# Tuning a minibinder against an acidic patch on a SnoaL-like protein

Carboxylates and exposed backbone groups are costly to bury, because a binder has to replace the water that surrounds them. That is the problem at this site on a bacterial SnoaL-like domain-containing protein, where aspartates and a glutamate lie among short loops and a few isoleucine and leucine side chains.

Target sequence: MKNKFILLTTLLITFSGITFANPTYENAESLIQKMWDSFIDGDIDAFSQTMSKDEDMVTFGTDASERWDSWQELEDSVALQFDAFDVISVERKNKSLKISNSGNTAWFSETVDWEFLSNGKTEAVKDIRYTGVMEYRNGQWKIVQFHCSVGVAGQVIEY

Starting binder sequence: MLSLLELAKKYPGTSFILDGYRVRAYEKDGKVIFKIYDLKRRKTVERIAITAEDARELLKKYGIPAGEEFSLEQFQELAKAVLKEFLREIR

The 91-residue binder faces the site with a four-stranded sheet. Its strands 2 and 3 meet target Asp86 and Ile88, while strand 4 runs alongside target residues Ile40 to Asp43. Every structure here is computed, and every gain, loss or tie is an estimate rather than a measurement.

Each variant is built on the current lead, meaning the best design so far, and compared with it. All swaps are in the binder, and target residues are identified as such.

## Lys35Arg

Lys35, on strand 3, packs against target Asp86 and forms a salt bridge with it. The swap brings a large predicted gain, and the variant becomes the current lead.

Arg35 keeps both interactions and adds a hydrogen bond to the backbone of target Asp41. Its broad guanidinium group probably spans the two parts of the site better than lysine's amine. Elsewhere, Pro12 replaces Tyr26 against target Leu117, and Arg42 stops packing on target Ala79.

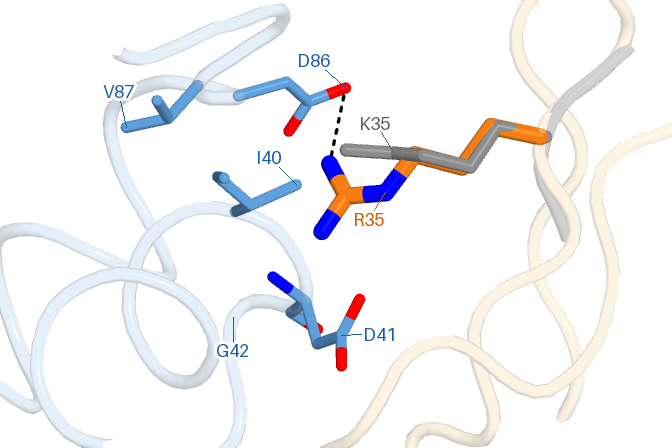
Lys35Arg near target Asp41 and Asp86, with the old side chain gray, the new one orange and target residues blue. Only one of the repeated predictions is pictured each time, with dashes for its possible hydrogen bonds; a bond that most other predictions lack is treated as absent in the text.

## Arg35Lys + Arg47Lys + Asp54Glu

Arg35 links target Asp41 and Asp86. Arg47, on strand 4, pairs with target Asp41 and hydrogen-bonds to the backbone of target Ile40, while Asp54 in helix 2 has no stable contact. This variant ranks far worse.

No reliable binding mode emerges, although every charge is preserved. Arginine's shape may matter as well as its charge, but the three swaps cannot be separated.

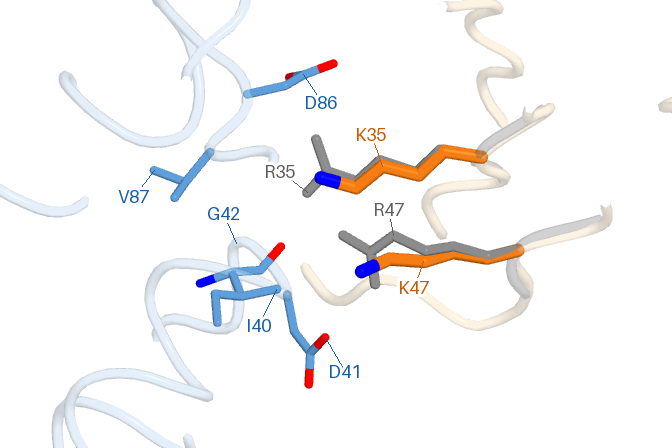
Arg35Lys and Arg47Lys laid onto the earlier pose, near target Ile40, Asp41 and Asp86.

## Leu18Ala

Leu18 sits on strand 1 without lasting target contact. Trimming it is expected to hurt, and leucine stays.

Ala18 makes no contact either, yet Arg22 loses its salt bridge to target Asp86, and Arg42 its bonds to target Ala79 and Asp83. Pro12 gains target Gly120, and Arg47 the backbone of target Val87. Leucine may support the sheet from within.

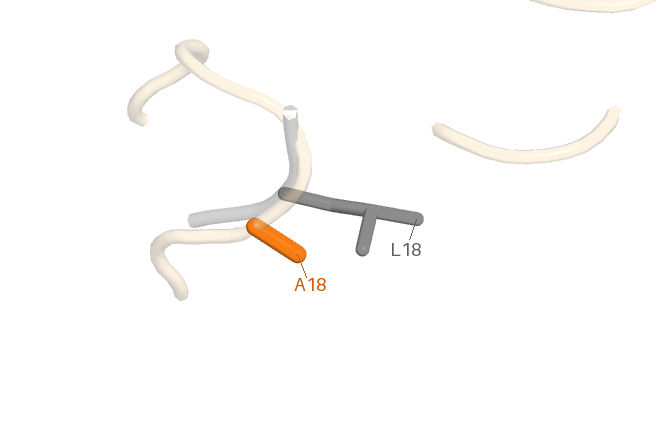
Leu18Ala, with no target residue close enough to draw.

## Phe16Tyr + Lys43Arg

Phe16 on strand 1 has no regular target partner, and Lys43 on strand 4 rests against target Asp43. The pair is predicted to be tolerated, with no real change, and is not kept.

Tyr16 stays out of contact, and Arg43 packs as lysine does. Arg22's salt bridge to target Asp86 disappears, which suggests it is dispensable.

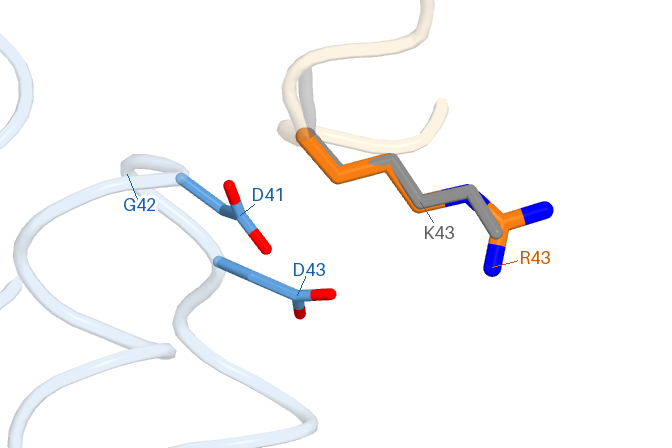
Lys43Arg beside target Asp41, Gly42 and Asp43, with the old binder laid onto the new pose.

## Lys10Glu + Lys31Met + Lys84Leu

These lysines lie in helix 1, strand 3 and helix 3, none in steady contact with the target. The variant outperforms the current lead in silico, and all three swaps carry forward.

The replacements form no stable target contacts, so the interface does not explain the gain. An effect on the binder's own fold is possible, but no single swap can be credited.

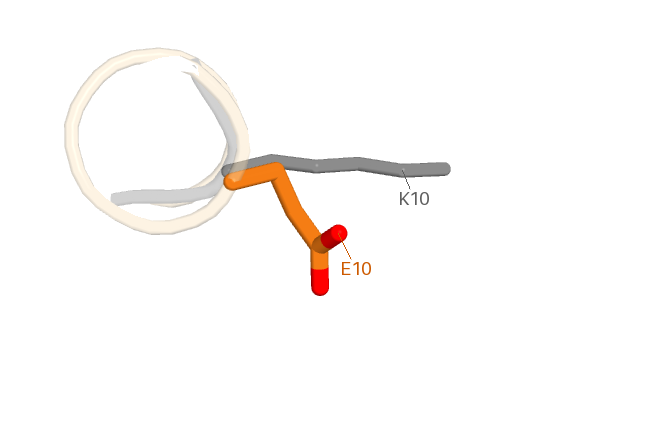
Lys10Glu, with no target residue within drawing distance.

## Arg47Pro + Ile64Val

Arg47 holds target Ile40 and Asp41, whereas Ile64 is a loop residue without a target partner. A large predicted loss follows.

The binder has no dependable placement. Proline removes the charge and can distort a strand, making it the likelier cause, though Ile64Val is not tested alone.

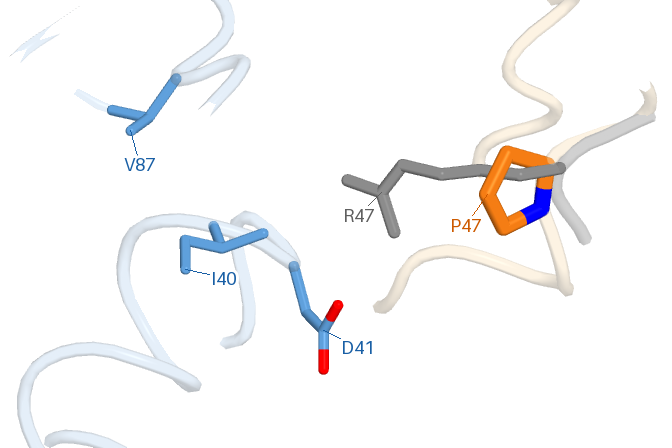
Arg47Pro laid onto the earlier pose, beside target Ile40, Asp41 and Val87.

## Arg47Gln

Here the arginine bonded to target Ile40 and Asp41 is the only residue changed. The swap is predicted to be severely damaging.

The complex no longer takes a well-defined form. Glutamine suits a strand and donates hydrogen bonds, but it is shorter and neutral, so arginine's reach and charge appear central here.

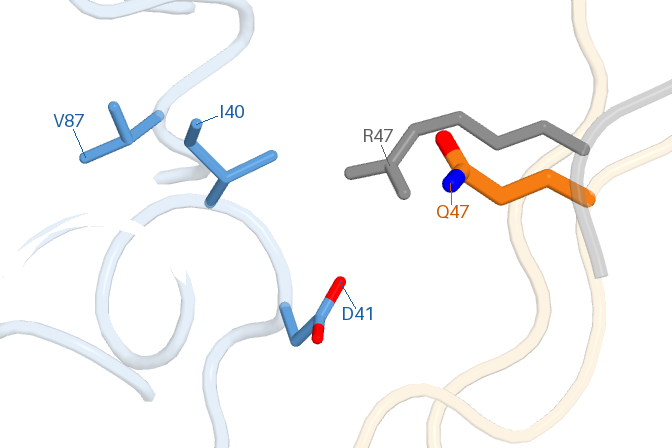
Arg47Gln near target Ile40, Asp41 and Val87.

## Lys43Arg + Thr44Lys

Lys43 touches target Asp43. Its strand 4 neighbor Thr44 packs against target Asp41 and hydrogen-bonds to its backbone, including a main-chain pairing. Together the swaps rank far worse.

The docking becomes uncertain. Since Lys43Arg is tolerated alongside Phe16Tyr, suspicion falls on Thr44Lys, whose long side chain may fit poorly where the backbones meet.

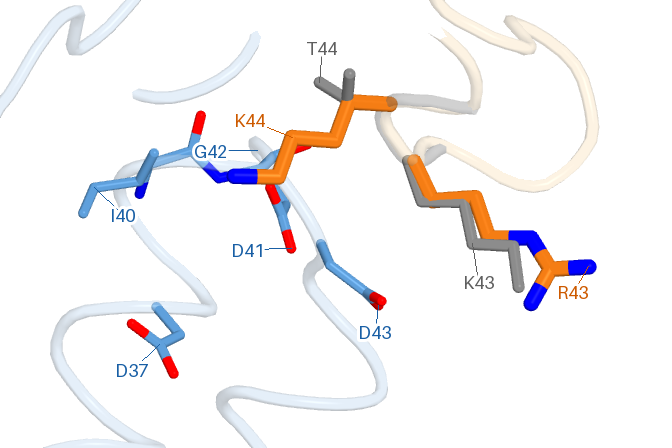
Thr44Lys and Lys43Arg laid onto the earlier pose, near target Asp41, Gly42 and Asp43.

## Gly13Phe + Arg35Met + Arg47Asn

Gly13 on strand 1 only grazes target Leu117, while both arginines bond to target Asp41, among other partners. The combination is expected to hurt badly.

No convincing complex forms. Neutralizing both arginines could account for that, leaving the effect of the bulky Phe13 unknown.

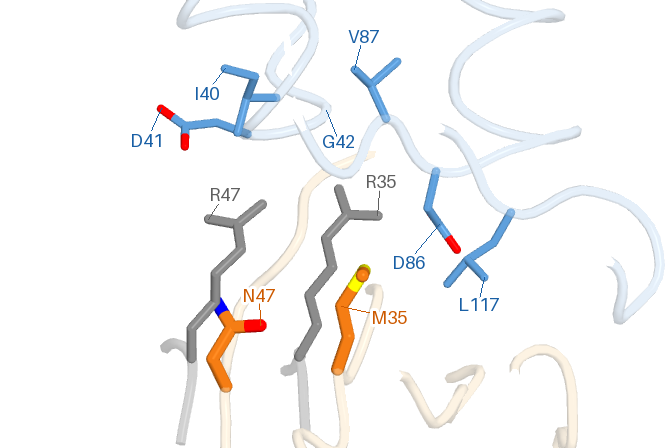
Arg35Met and Arg47Asn near target Ile40, Asp41 and Asp86.

## Tyr26Phe + Arg47Glu

Tyr26 on strand 2 lies against target Ile88, and Arg47 pairs with target Asp41. In silico, this variant underperforms by a wide margin.

Phe26 retains the packing, but Glu47 makes no stable contact, plausibly because target Asp41 repels it. Arg35 gives up its Asp41 bond and Asp86 packing on the target for the backbones of target Ile40 and Val87. Lys28 trades target Glu115 for the backbone of target Ile88. These new hydrogen bonds evidently do not compensate.

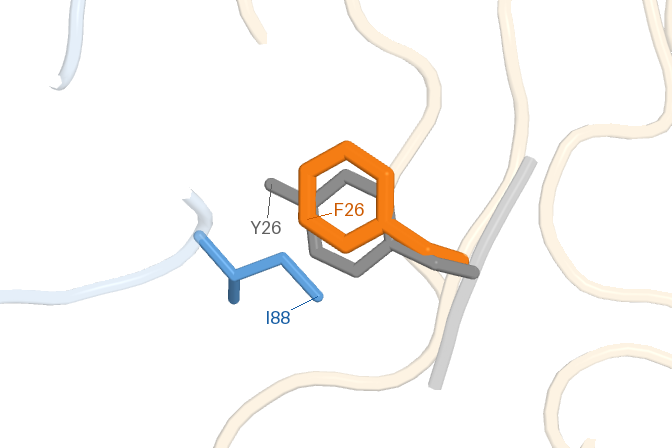
Tyr26Phe beside target Ile88.

## Tyr37Ser + Arg42Leu

Tyr37 on strand 3 covers target Gly42 and hydrogen-bonds to its backbone. In the current lead, Arg42 on strand 4 packs against target Ile44. The predicted loss is large.

The binder finds no clear position. Serine is probably too short to replace the ring and its hydroxyl, and leucine removes a positive charge near target Asp83. Either could be responsible.

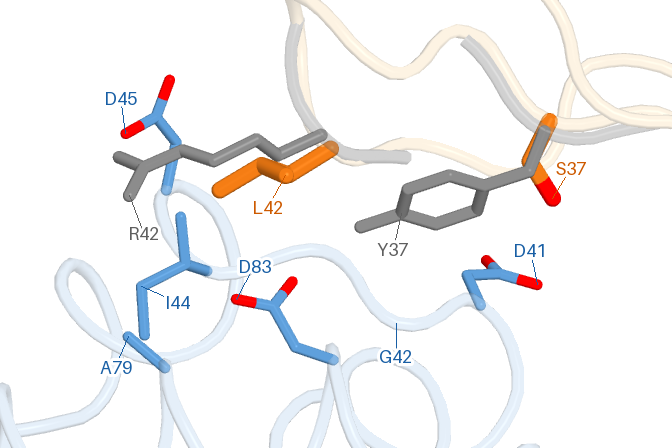
Arg42Leu and Tyr37Ser laid onto the earlier pose, near target Gly42, Ile44 and Asp83.

## Arg22Asp + Arg35Met + Arg42Asp

Arg22 on strand 2 forms a salt bridge with target Asp86 in the current lead, as does Arg35, and Arg42 touches target Ile44. The variant ranks far worse.

Its placement is unreliable. Removing three positive charges and adding two negative ones probably sets the sheet against the acidic site.

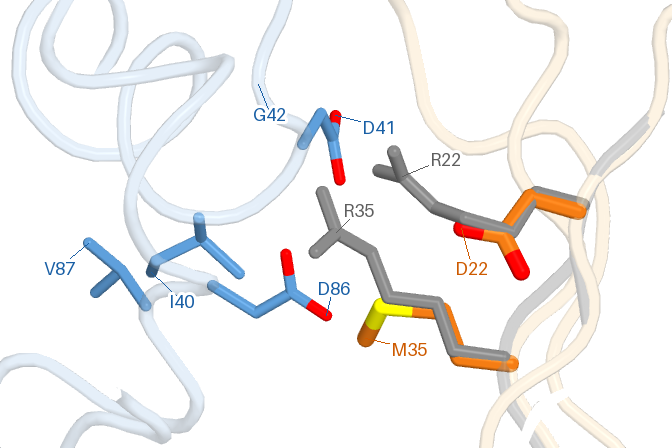
Arg35Met and Arg22Asp laid onto the earlier pose, near target Asp41 and Asp86.

## Tyr26Lys + Thr44Ser

Tyr26 packs on target Ile88, and Thr44 fits against target Asp41. Changing both is predicted to be highly damaging.

No trustworthy arrangement is found. Lysine gives up the aromatic surface, while serine keeps a hydroxyl but lacks the branching that favors a strand. Their contributions remain unresolved.

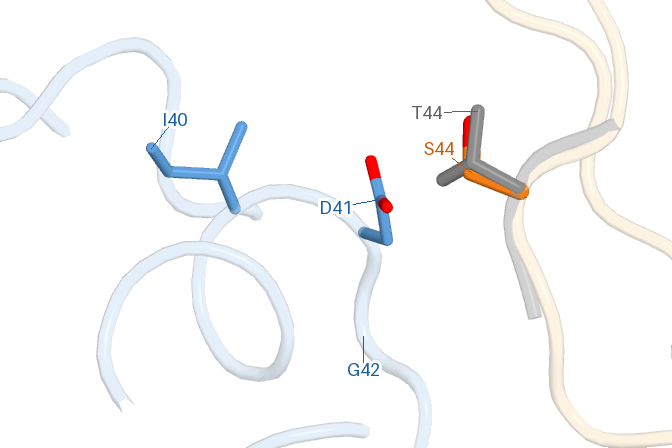
Thr44Ser laid onto the earlier pose, beside target Ile40, Asp41 and Gly42.

## Lys43Arg

Lys43, which rests on target Asp43, now changes alone. The variant ranks about level with the current lead, which keeps its lysine.

Arg43 makes the same contact and adds none. Either long cation seems adequate, strengthening the case against Thr44Lys in the earlier pairing.

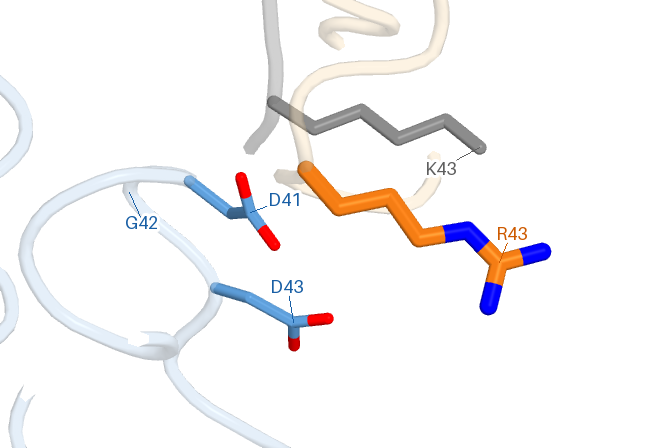
Lys43Arg next to target Asp41, Gly42 and Asp43.

## Pro12Leu + Arg22Lys + Lys28Ala

Pro12, in a loop, nestles against target Leu117, Gly120 and Lys121. Arg22 pairs with target Asp86, while Lys28 on strand 2 packs on target Ile88 and pairs with target Glu115. These swaps produce a steep predicted loss.

The binding mode is no longer well defined. Losing proline's rigidity or Lys28's contacts is plausibly more costly than the conservative change at position 22, but none is isolated.

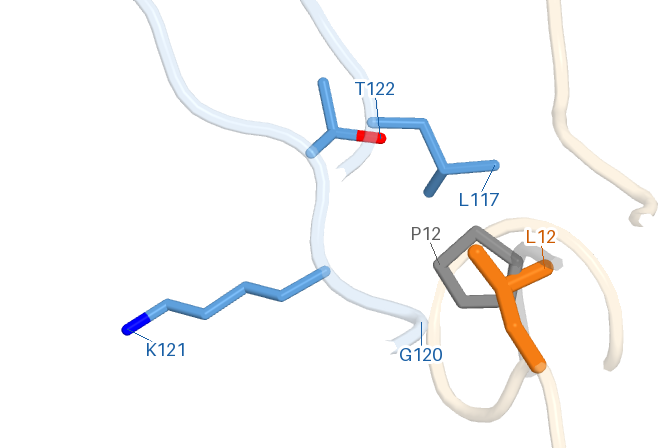
Pro12Leu near target Leu117, Gly120, Lys121 and Thr122.

## Arg22Glu + Arg35Met

Both arginines form salt bridges with target Asp86, and Arg35 also reaches the backbone of target Asp41. The variant falls far behind in silico.

No credible docking remains. Methionine offers length without arginine's charge or hydrogen-bond donors, and Glu22 probably adds repulsion near target Asp86.

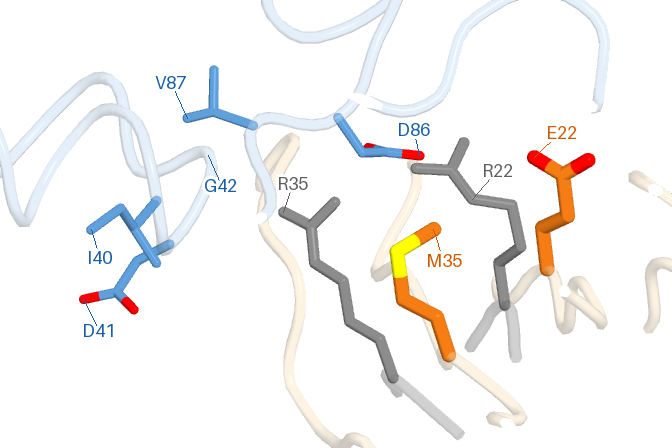
Arg35Met and Arg22Glu near target Asp41 and Asp86.

## Ser15Glu + Ile36Val

Neither Ser15 on strand 1 nor Ile36 on strand 3 contacts the target consistently. The pair is predicted to be advantageous and joins the current lead.

Glu15 and Val36 also lack stable target partners, so direct contacts offer no explanation. Position 36 lies between the contacting Arg35 and Tyr37 and might adjust their presentation, but either swap could supply the gain.

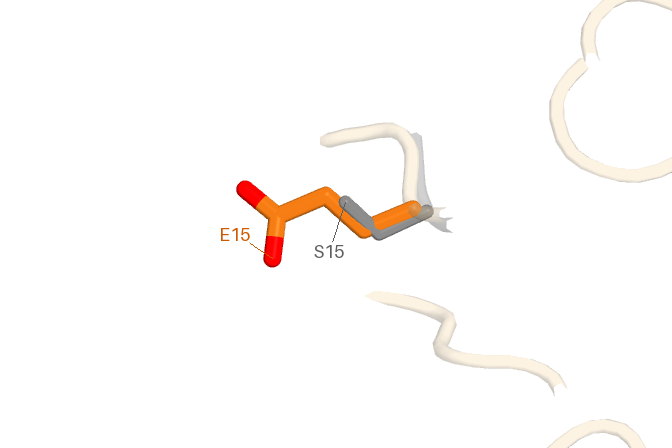
Ser15Glu, with no target residue near enough to show.

## Arg24Ala + Lys28Glu

On strand 2, Arg24 pairs with target Asp86, and Lys28 meets target Ile88 and Glu115. This variant ranks far worse and is set aside.

The binder cannot be placed with confidence. Both salt-bridging side chains are gone, and Glu28 would face another glutamate, a likely source of repulsion.

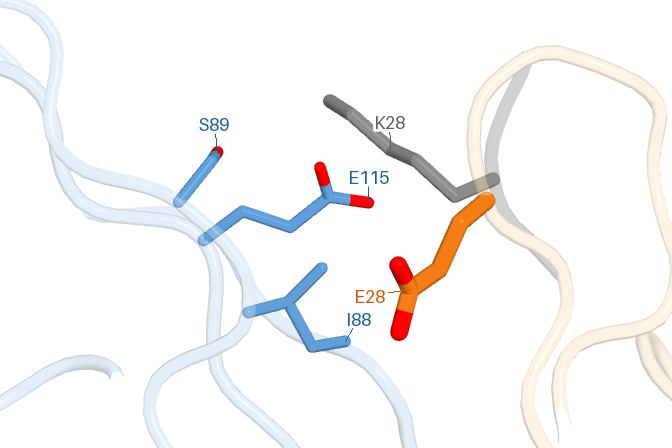
Lys28Glu laid onto the earlier pose, near target Ile88, Ser89 and Glu115.

## The design as a whole

The best design carries Lys10Glu + Ser15Glu + Lys31Met + Lys35Arg + Ile36Val + Lys84Leu. It ranks far better than the start and has a confidently predicted interface, in which Arg35 is the only new residue with a steady target contact.

Final binder sequence: MLSLLELAKEYPGTEFILDGYRVRAYEKDGMVIFRVYDLKRRKTVERIAITAEDARELLKKYGIPAGEEFSLEQFQELAKAVLLEFLREIR

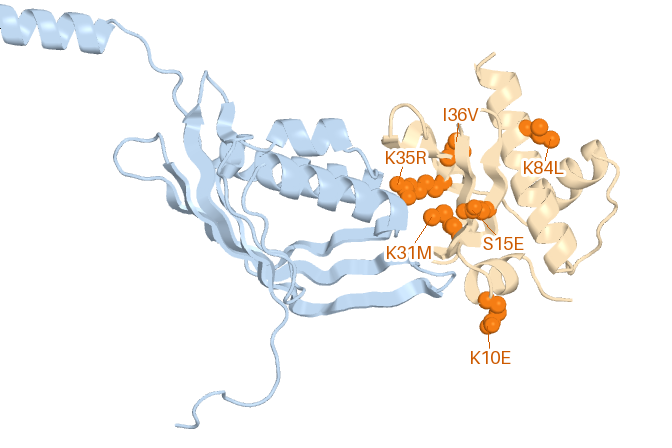
The final complex, with the target pale blue, the binder pale orange and side chains that differ from the start as orange spheres.

## What this target wants

The predictions favor arginines that engage both carboxylates and backbone. Single swaps give the firmest evidence, for binder Arg35 between target Asp41 and Asp86 and for binder Arg47 at target Ile40 and Asp41.

Combined swaps give less direct support for the surrounding binder residues: a compact Thr44 against target Asp41, Tyr37 over target Gly42, an aromatic ring at position 26 on target Ile88, and Pro12 beside target Leu117. They also favor keeping Arg24, Lys28 and Arg42 positive, opposite target Asp86, Glu115 and Asp83 respectively. Binder position 43 accepts lysine or arginine.

The models argue against neutralizing or reversing the charges that face the site, lengthening binder Thr44 to lysine, or trimming binder Leu18. Positive charge is not favored everywhere, however, since both improving combinations make the binder more negative at positions without steady target contact.